Interviewer: The target is a helix-turn-helix domain from Bacillota, with this sequence: MIKTIRVMLISDNKQKTKLFQYANAARFAYNWALGREKENYVKGGKFISDANLRKKFTKLKKTDGYLWLNDVSNNVPKQAIKDACDSYKRFFKGIAGYPKFKSRKYAVPSFYQDNIKIQFTDTHVKVEGFAASKKKNKQKLN

The binder is a nanobody that starts as: QVQLQESGGGLVQAGGSLRLSCAASGNTSSIYAIGWYRQAPGKEREFVAAISRLGSTRYADSVKGRFTISRDNAKNTVYLQMNSLKPEDTAVYYCASDDKRYWGQGTQVTVSS

Modelled complex:
């Protein structure tokens, strides 16, 4: 199956700010979930499901220092947490190396919404999906 | 290197209003939310309200319905509108970044009965 790729100019500074906020939240949630799995693994604990991590993440959003996580759609951290869990599962299965934290400097700004990967630069947004969808306008501009 | 500067404190009669401002300057790109905290003499500093860059807000139960936090992103300034003030609101009010690394100098609010 061939994925459809759309590349569009970012023409609005408010949209640009929102896109980067979404990507920052996705990276944070991924790294947070990975850290929880690592801590638990080192202590000999059982693998933590993405559902249980999402419950913990919901509580985290209510504490000092984490209010900004409420600025993004819940689906963004939900997918990032799932991806972190899947990275750890692949490591346990021996088909991937130990999961690595994502860095702000070297990671391409990106997030998933509704199974569509959204990546961007300061000037352009790239949308990967299957044909006949205008997901960007429905997912980003709210 | 971020600087936060409060203004707008003062003396007010119970039932009155004050508006506090917190101006942020320097490298603010890493600050995703700014909050207000207060400390009365002999008490621990306590949370009052916070606002995120994109407008999400949170309030302490003791101030809900009386205080309103807002922000002007163009000016990098956060405001705390304090209505229906009570003597127990008397404190030094501080603004701080969401991770508590940066704090303003504080501004005194005194509510007389």
């Amino acid at each position: 199956m061939i994925k459809t790729i759309r590349v569009m100019l970012i023409s609005d500074n408010k949209q640009k700010t929102k896109l980067f906020q979404y990507a920052n939240a996705a990276r944070f949630a991924y790294n947070w979930a990975l850290g929880r799995e690592k801590e638990n693994y080192v202590k000999g604990g059982k693998f933590i499901s993405d559902a249980n991590l999402r419950k913990k993440f919901t509580k985290l959003k209510k504490t000092d220092g984490y209010l900004w996580l409420n600025d993004v759609s819940n689906n963004v951290p939900k997918q990032a947490i799932k991806d972190a869990c899947d990275s750890y599962k692949r490591f346990f299965k021996g088909i991937a190396g130990y999961p690595k934290f994502k860095s702000r400097k070297y990671a391409v700004p990106s997030f998933y919404q509704d199974n569509i990967k959204i990546q961007f630069t300061d000037t352009h947004v790239k949308v990967e999906g299957f044909a006949a969808s205008k997901k960007k306008n429905k997912q980003k501009l709210n | 290197q971020v600087q936060l500067q409060e203004s707008g404190g003062g003396l007010v009669q119970a039932g009155g209003s004050l508006r506090l401002s917190c101006a942020a300057s320097g490298n603010t790109s890493s600050i995703y939310a700014i909050g207000w905290y207060r400390q009365a003499p002999g008490k621990e500093r306590e949370f009052v309200a916070a606002i995120s860059r994109l407008g999400s807000t949170r309030y302490a139960d003791s101030v809900k319905g009386r205080f309103t936090i807002s922000r002007d992103n163009a000016k990098n300034t956060v405001y705390l509108q304090m209505n229906s003030l009570k003597p127990e609101d008397t404190a030094v009010y501080y603004c701080a970044s969401d991770d508590k690394r940066y704090w303003g100098q504080g501004t005194q609010v005194t509510v007389s009965s």

Where does it sit?

Designer: On the target's helical surface around Gln21, Asn24, Leu67, Trp68 and Asp71, and a loop carrying Thr63 and Asp64. Numbering is sequential along each chain, not by an antibody scheme. All structures and binding changes here are computed, not measured.

Interviewer: Binder Ser29 in CDR1 has no steady contact, while Ser56 in CDR2 touches target Leu67 and hydrogen-bonds to Asp71. Is predicted binding better with S29N/S56N?

Designer: Yes, better, so this becomes the current lead. Asn29 grazes target Thr17, and Asn56 keeps serine's contacts. Binder Tyr32, Tyr37 and Arg53 gain contacts with target Gln21, Asp64 and Asp71 respectively, while binder Leu54 loses target Gln21 and binder Asp98 loses target Gly65. Neither mutation can be credited alone.

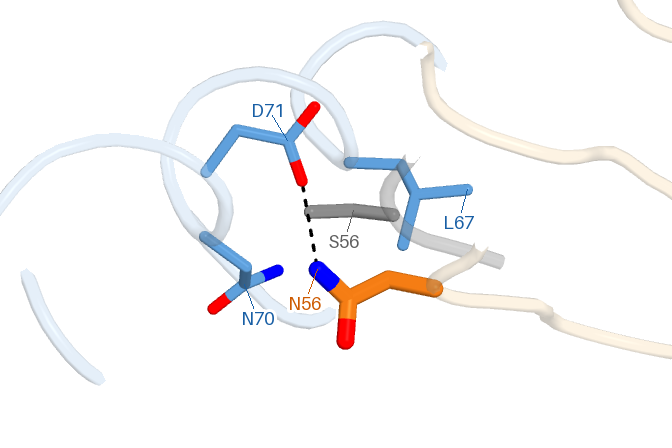
S56N, with the old side chain gray, the new one orange, and target Leu67, Asn70 and Asp71 blue. Dashes in these pictures mark polar contacts in a single prediction; only those that persist from model to model count as bonds in the text.

Interviewer: Binder Ser52 in CDR2 rests against target Leu67 and hydrogen-bonds to Asp71. Is S52M a gain or a loss?

Designer: A large predicted loss. No reliable pose emerges. Methionine cannot donate that hydrogen bond and probably crowds the site.

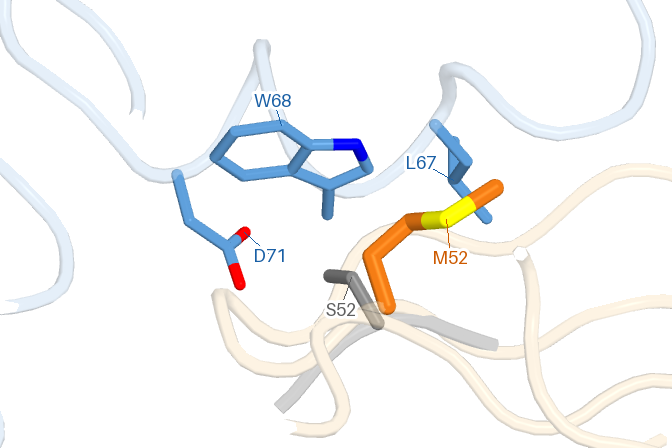
S52M laid onto the earlier pose, with target Leu67, Trp68 and Asp71.

Interviewer: Binder Thr57 in CDR2 only brushes target Leu67. Does T57F improve binding?

Designer: No, predicted binding is on a par, so threonine stays. The ring also just brushes Leu67, apparently finding little to cover, and binder Arg58 loses a hydrogen bond to target Lys61's backbone.

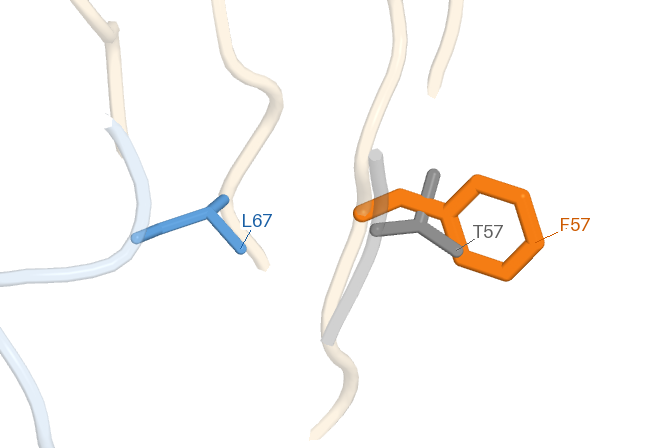
T57F beside target Leu67.

Interviewer: Binder Arg53 in CDR2 hydrogen-bonds through its backbone to target Asp71. How does R53K rank against the current lead?

Designer: Level in the predictions, and it is not kept. The bond persists, as suits a contact made by the main chain.

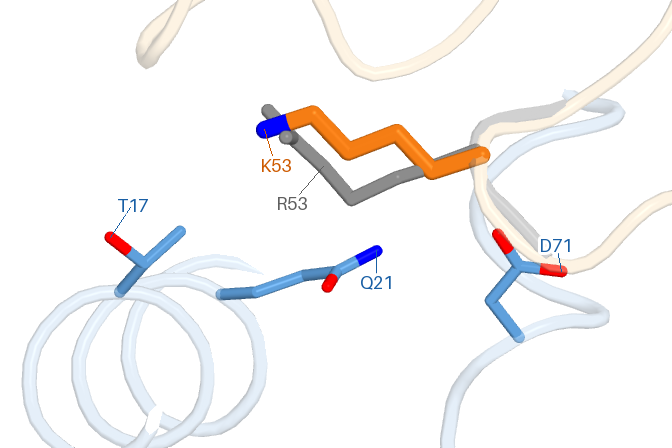
R53K with target Thr17, Gln21 and Asp71.

Interviewer: Neighbouring binder Leu54 lies against target Asp71 and also bonds to it through its backbone. Is binding better with L54D?

Designer: No, it is predicted to be far worse, with no dependable placement. A carboxylate here would probably repel Asp71.

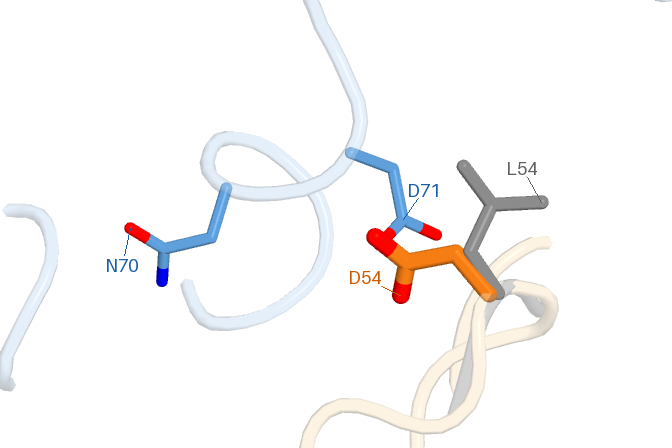
L54D laid onto the earlier pose, with target Asn70 and Asp71.

Interviewer: Binder Arg58 in CDR2 touches target Lys62 and hydrogen-bonds to the backbones of Lys61 and Lys62. Is R58L a gain or a loss?

Designer: A predicted gain, and it is carried forward. Leucine nestles against target Lys62, Thr63 and Leu67. Binder Phe47 now meets target Asp64, and binder Asn56 meets target Asn70. Nonpolar packing seems to suit this patch better than arginine's charge and hydrogen bonds.

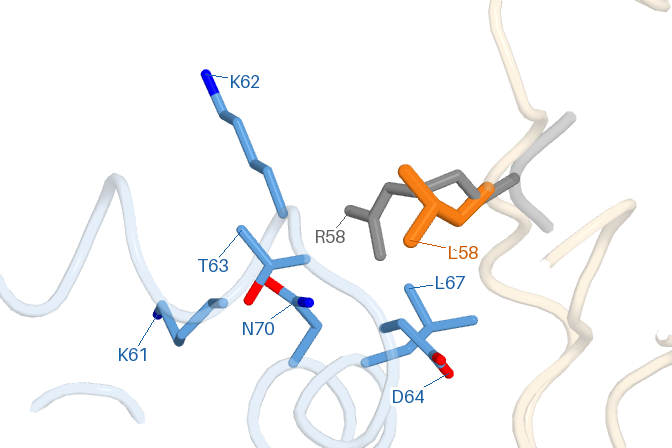
R58L with target Lys61, Lys62, Thr63 and Leu67.

Interviewer: Binder Ile34 in CDR1 has no steady target contact. Does I34M improve on the current lead?

Designer: No, computed binding is comparable, so isoleucine stays. Methionine makes no steady contact either.

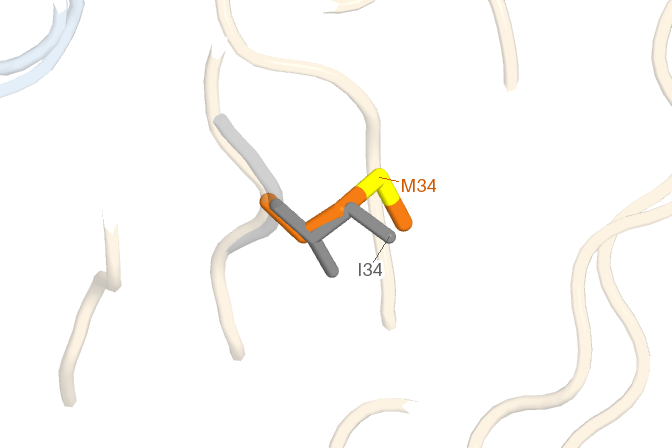
I34M, with no target residue close enough to draw.

Interviewer: Back at binder Thr57, which skims target Leu67, where does T57H rank?

Designer: Level with the current lead in predicted binding, and it is set aside. Histidine also skims Leu67, suggesting a peripheral position.

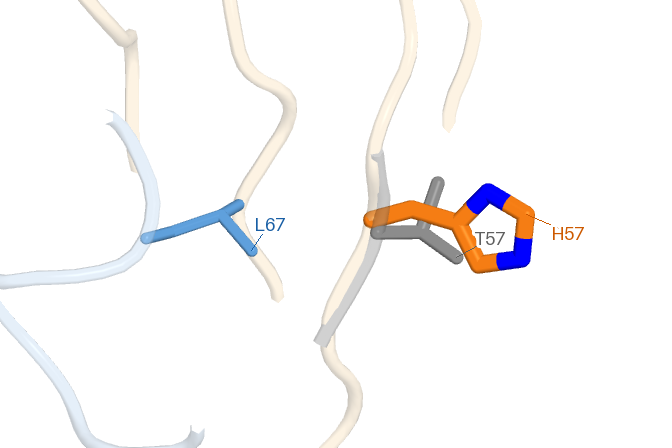
T57H beside target Leu67.

Interviewer: Binder Asp99 in CDR3 has no lasting target contact. Is binding better with D99S?

Designer: Yes, it is predicted to be better, and this mutant becomes the current lead. Serine has no lasting contact either, so the contacts do not explain the gain.

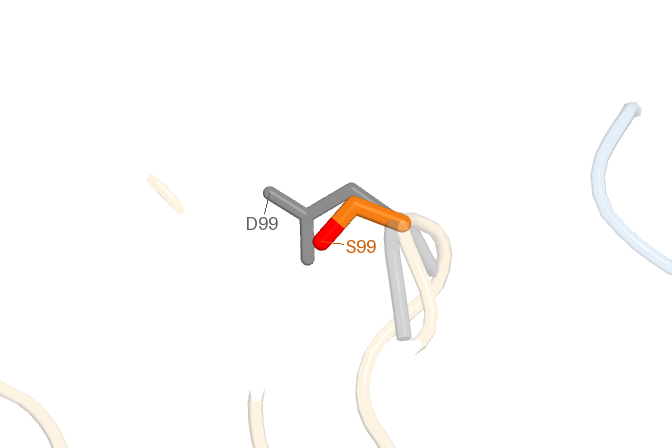
D99S, with no target residue close enough to draw.

Interviewer: Binder Leu58 sits against target Lys62, Thr63 and Leu67. Is L58K a gain or a loss?

Designer: A predicted loss. Lysine keeps the first two contacts and hydrogen-bonds to Lys62's backbone, but loses Leu67. As with arginine, backbone bonding seems a poor trade for leucine meeting leucine.

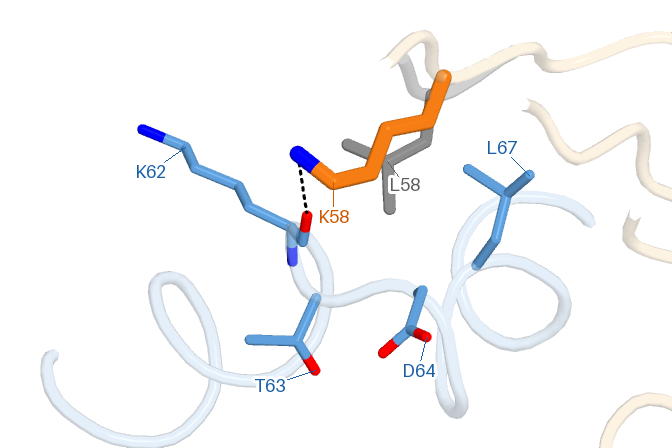
L58K with target Lys62, Thr63, Asp64 and Leu67.

Interviewer: Binder Arg53 has its backbone bond to target Asp71, and binder Asp98 in CDR3 now touches target Trp68. Does R53D/D98E improve binding?

Designer: No, predicted binding declines sharply, leaving no trustworthy pose. A new negative charge near Asp71 could be repelled, or the longer glutamate could fit poorly by Trp68. The two effects cannot be separated.

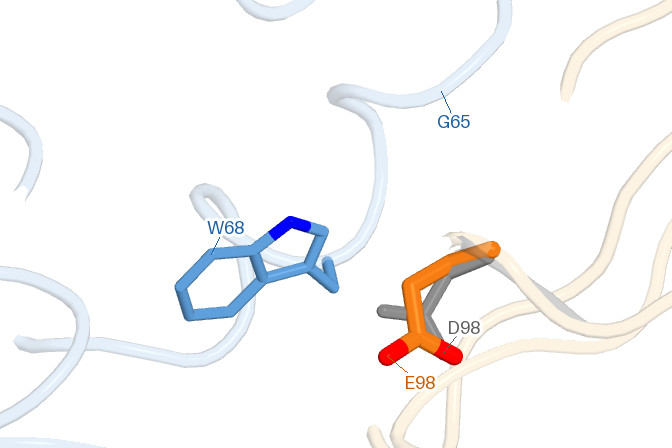
D98E laid onto the earlier pose, with target Gly65 and Trp68.

Interviewer: Binder Asn29 grazes target Thr17. How does N29Q rank?

Designer: Level, as computed, so asparagine stays. The longer amide still only grazes Thr17, and its extra reach seems to add nothing.

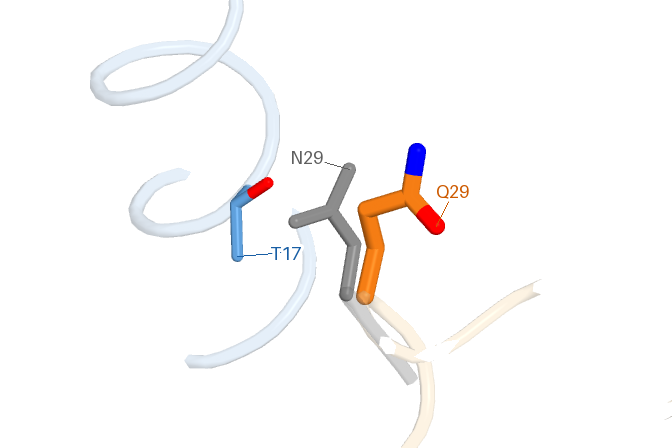
N29Q beside target Thr17.

Interviewer: Binder Tyr32 in CDR1 leans on target Gln21 and Trp68 and hydrogen-bonds to Asn24. Is binding better with Y32L?

Designer: No, it is predicted to be worse. Leucine retains only Trp68, probably because it lacks tyrosine's reach and hydroxyl. Binder Asp98 also loses target Trp68, although binder Asn56 gains a hydrogen bond to target Asn70's backbone.

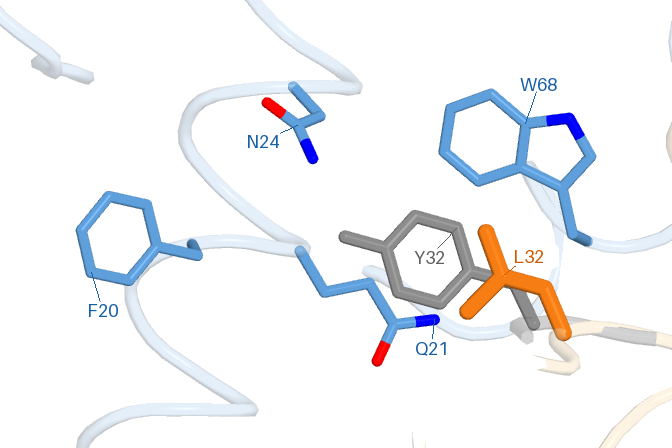
Y32L with target Phe20, Gln21, Asn24 and Trp68.

Interviewer: Binder Ser52 still touches target Leu67 and bonds to Asp71. Is S52I a gain or a loss?

Designer: A large loss in predicted binding, without a convincing pose. Like methionine, isoleucine adds bulk and removes the hydroxyl, so this spot probably needs something small and polar.

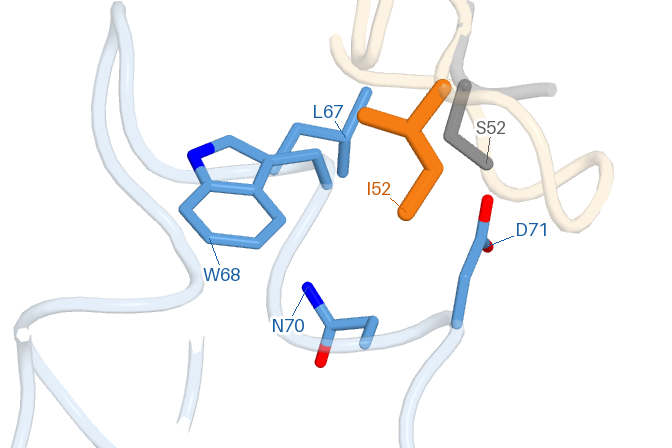
S52I laid onto the earlier pose, with target Leu67, Trp68, Asn70 and Asp71.

Interviewer: Returning to binder Tyr32, which spans target Gln21, Asn24 and Trp68, does Y32N improve binding?

Designer: No, modelled binding falls steeply. Only the Trp68 contact survives. Leucine keeps that too at less cost, which suggests that nonpolar surface matters here and a small amide cannot replace the ring.

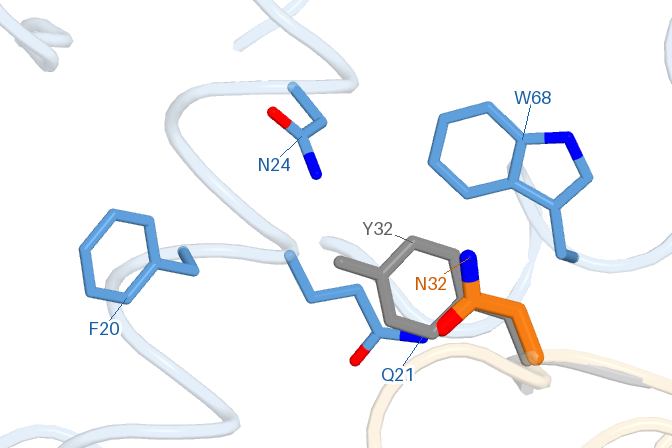
Y32N with target Phe20, Gln21, Asn24 and Trp68.

Interviewer: Binder Ala33 in CDR1 lightly touches target Trp68. Where does A33M rank?

Designer: Far below the current lead in the predictions. Its placement is uncertain, but there may be room for little more than a methyl group.

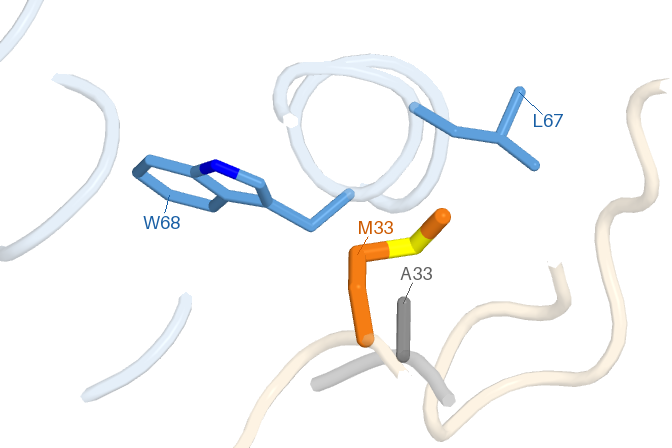
A33M with target Leu67 and Trp68.

Interviewer: Binder Ala50 in CDR2 just reaches target Leu67. Is binding better with A50I?

Designer: No, it is expected to be far worse, and no pose is reliable. The branched side chain may crowd Leu67 or distort the binder's own loop.

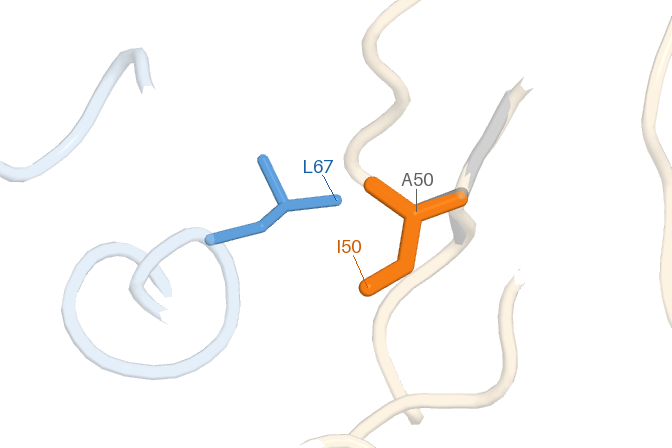
A50I laid onto the earlier pose, with target Leu67.

Interviewer: Which design comes out best overall?

Designer: The one carrying S29N/S56N/R58L/D99S. Its predicted binding is far better than the starting design's, with moderate confidence in the modelled interface. Its sequence is: QVQLQESGGGLVQAGGSLRLSCAASGNTNSIYAIGWYRQAPGKEREFVAAISRLGNTLYADSVKGRFTISRDNAKNTVYLQMNSLKPEDTAVYYCASDSKRYWGQGTQVTVSS

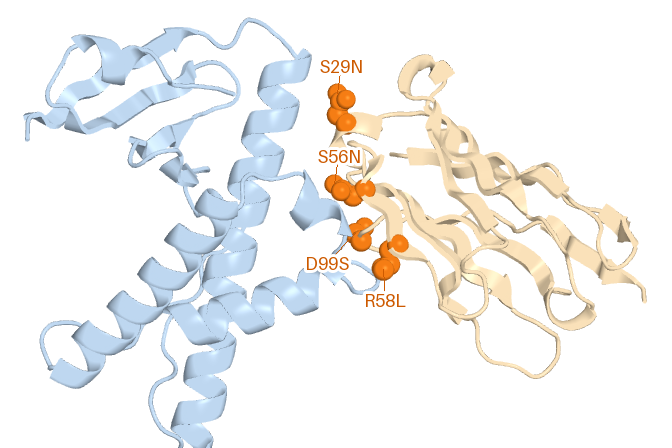
The final complex, with the target pale blue, the binder pale orange and the side chains that differ from the start as orange spheres.

Interviewer: What does this target want from a binder?

Designer: The predictions favor a CDR2 that surrounds target Asp71 with hydrogen bonds, from the binder's small Ser52, its polar Asn56 and the backbone of Arg53 and Leu54. They favor nonpolar leucine at binder position 58, reaching target Leu67, and tyrosine at 32, laying its ring against target Gln21 and Trp68 while bonding to Asn24. Target Asp64 is held by the binder's framework Tyr37 and Phe47 and a salt bridge from Lys100, though no mutant probes those. Serine is preferred to aspartate at binder position 99, for reasons unclear.

On the binder, they disfavor bulk at 33, 50 and 52, a negative charge at 54, long positive side chains at 58 and losing the ring at 32. Light contact does not guarantee spare room: position 57 accepts rings, while 33 and 50 fare far better as alanine.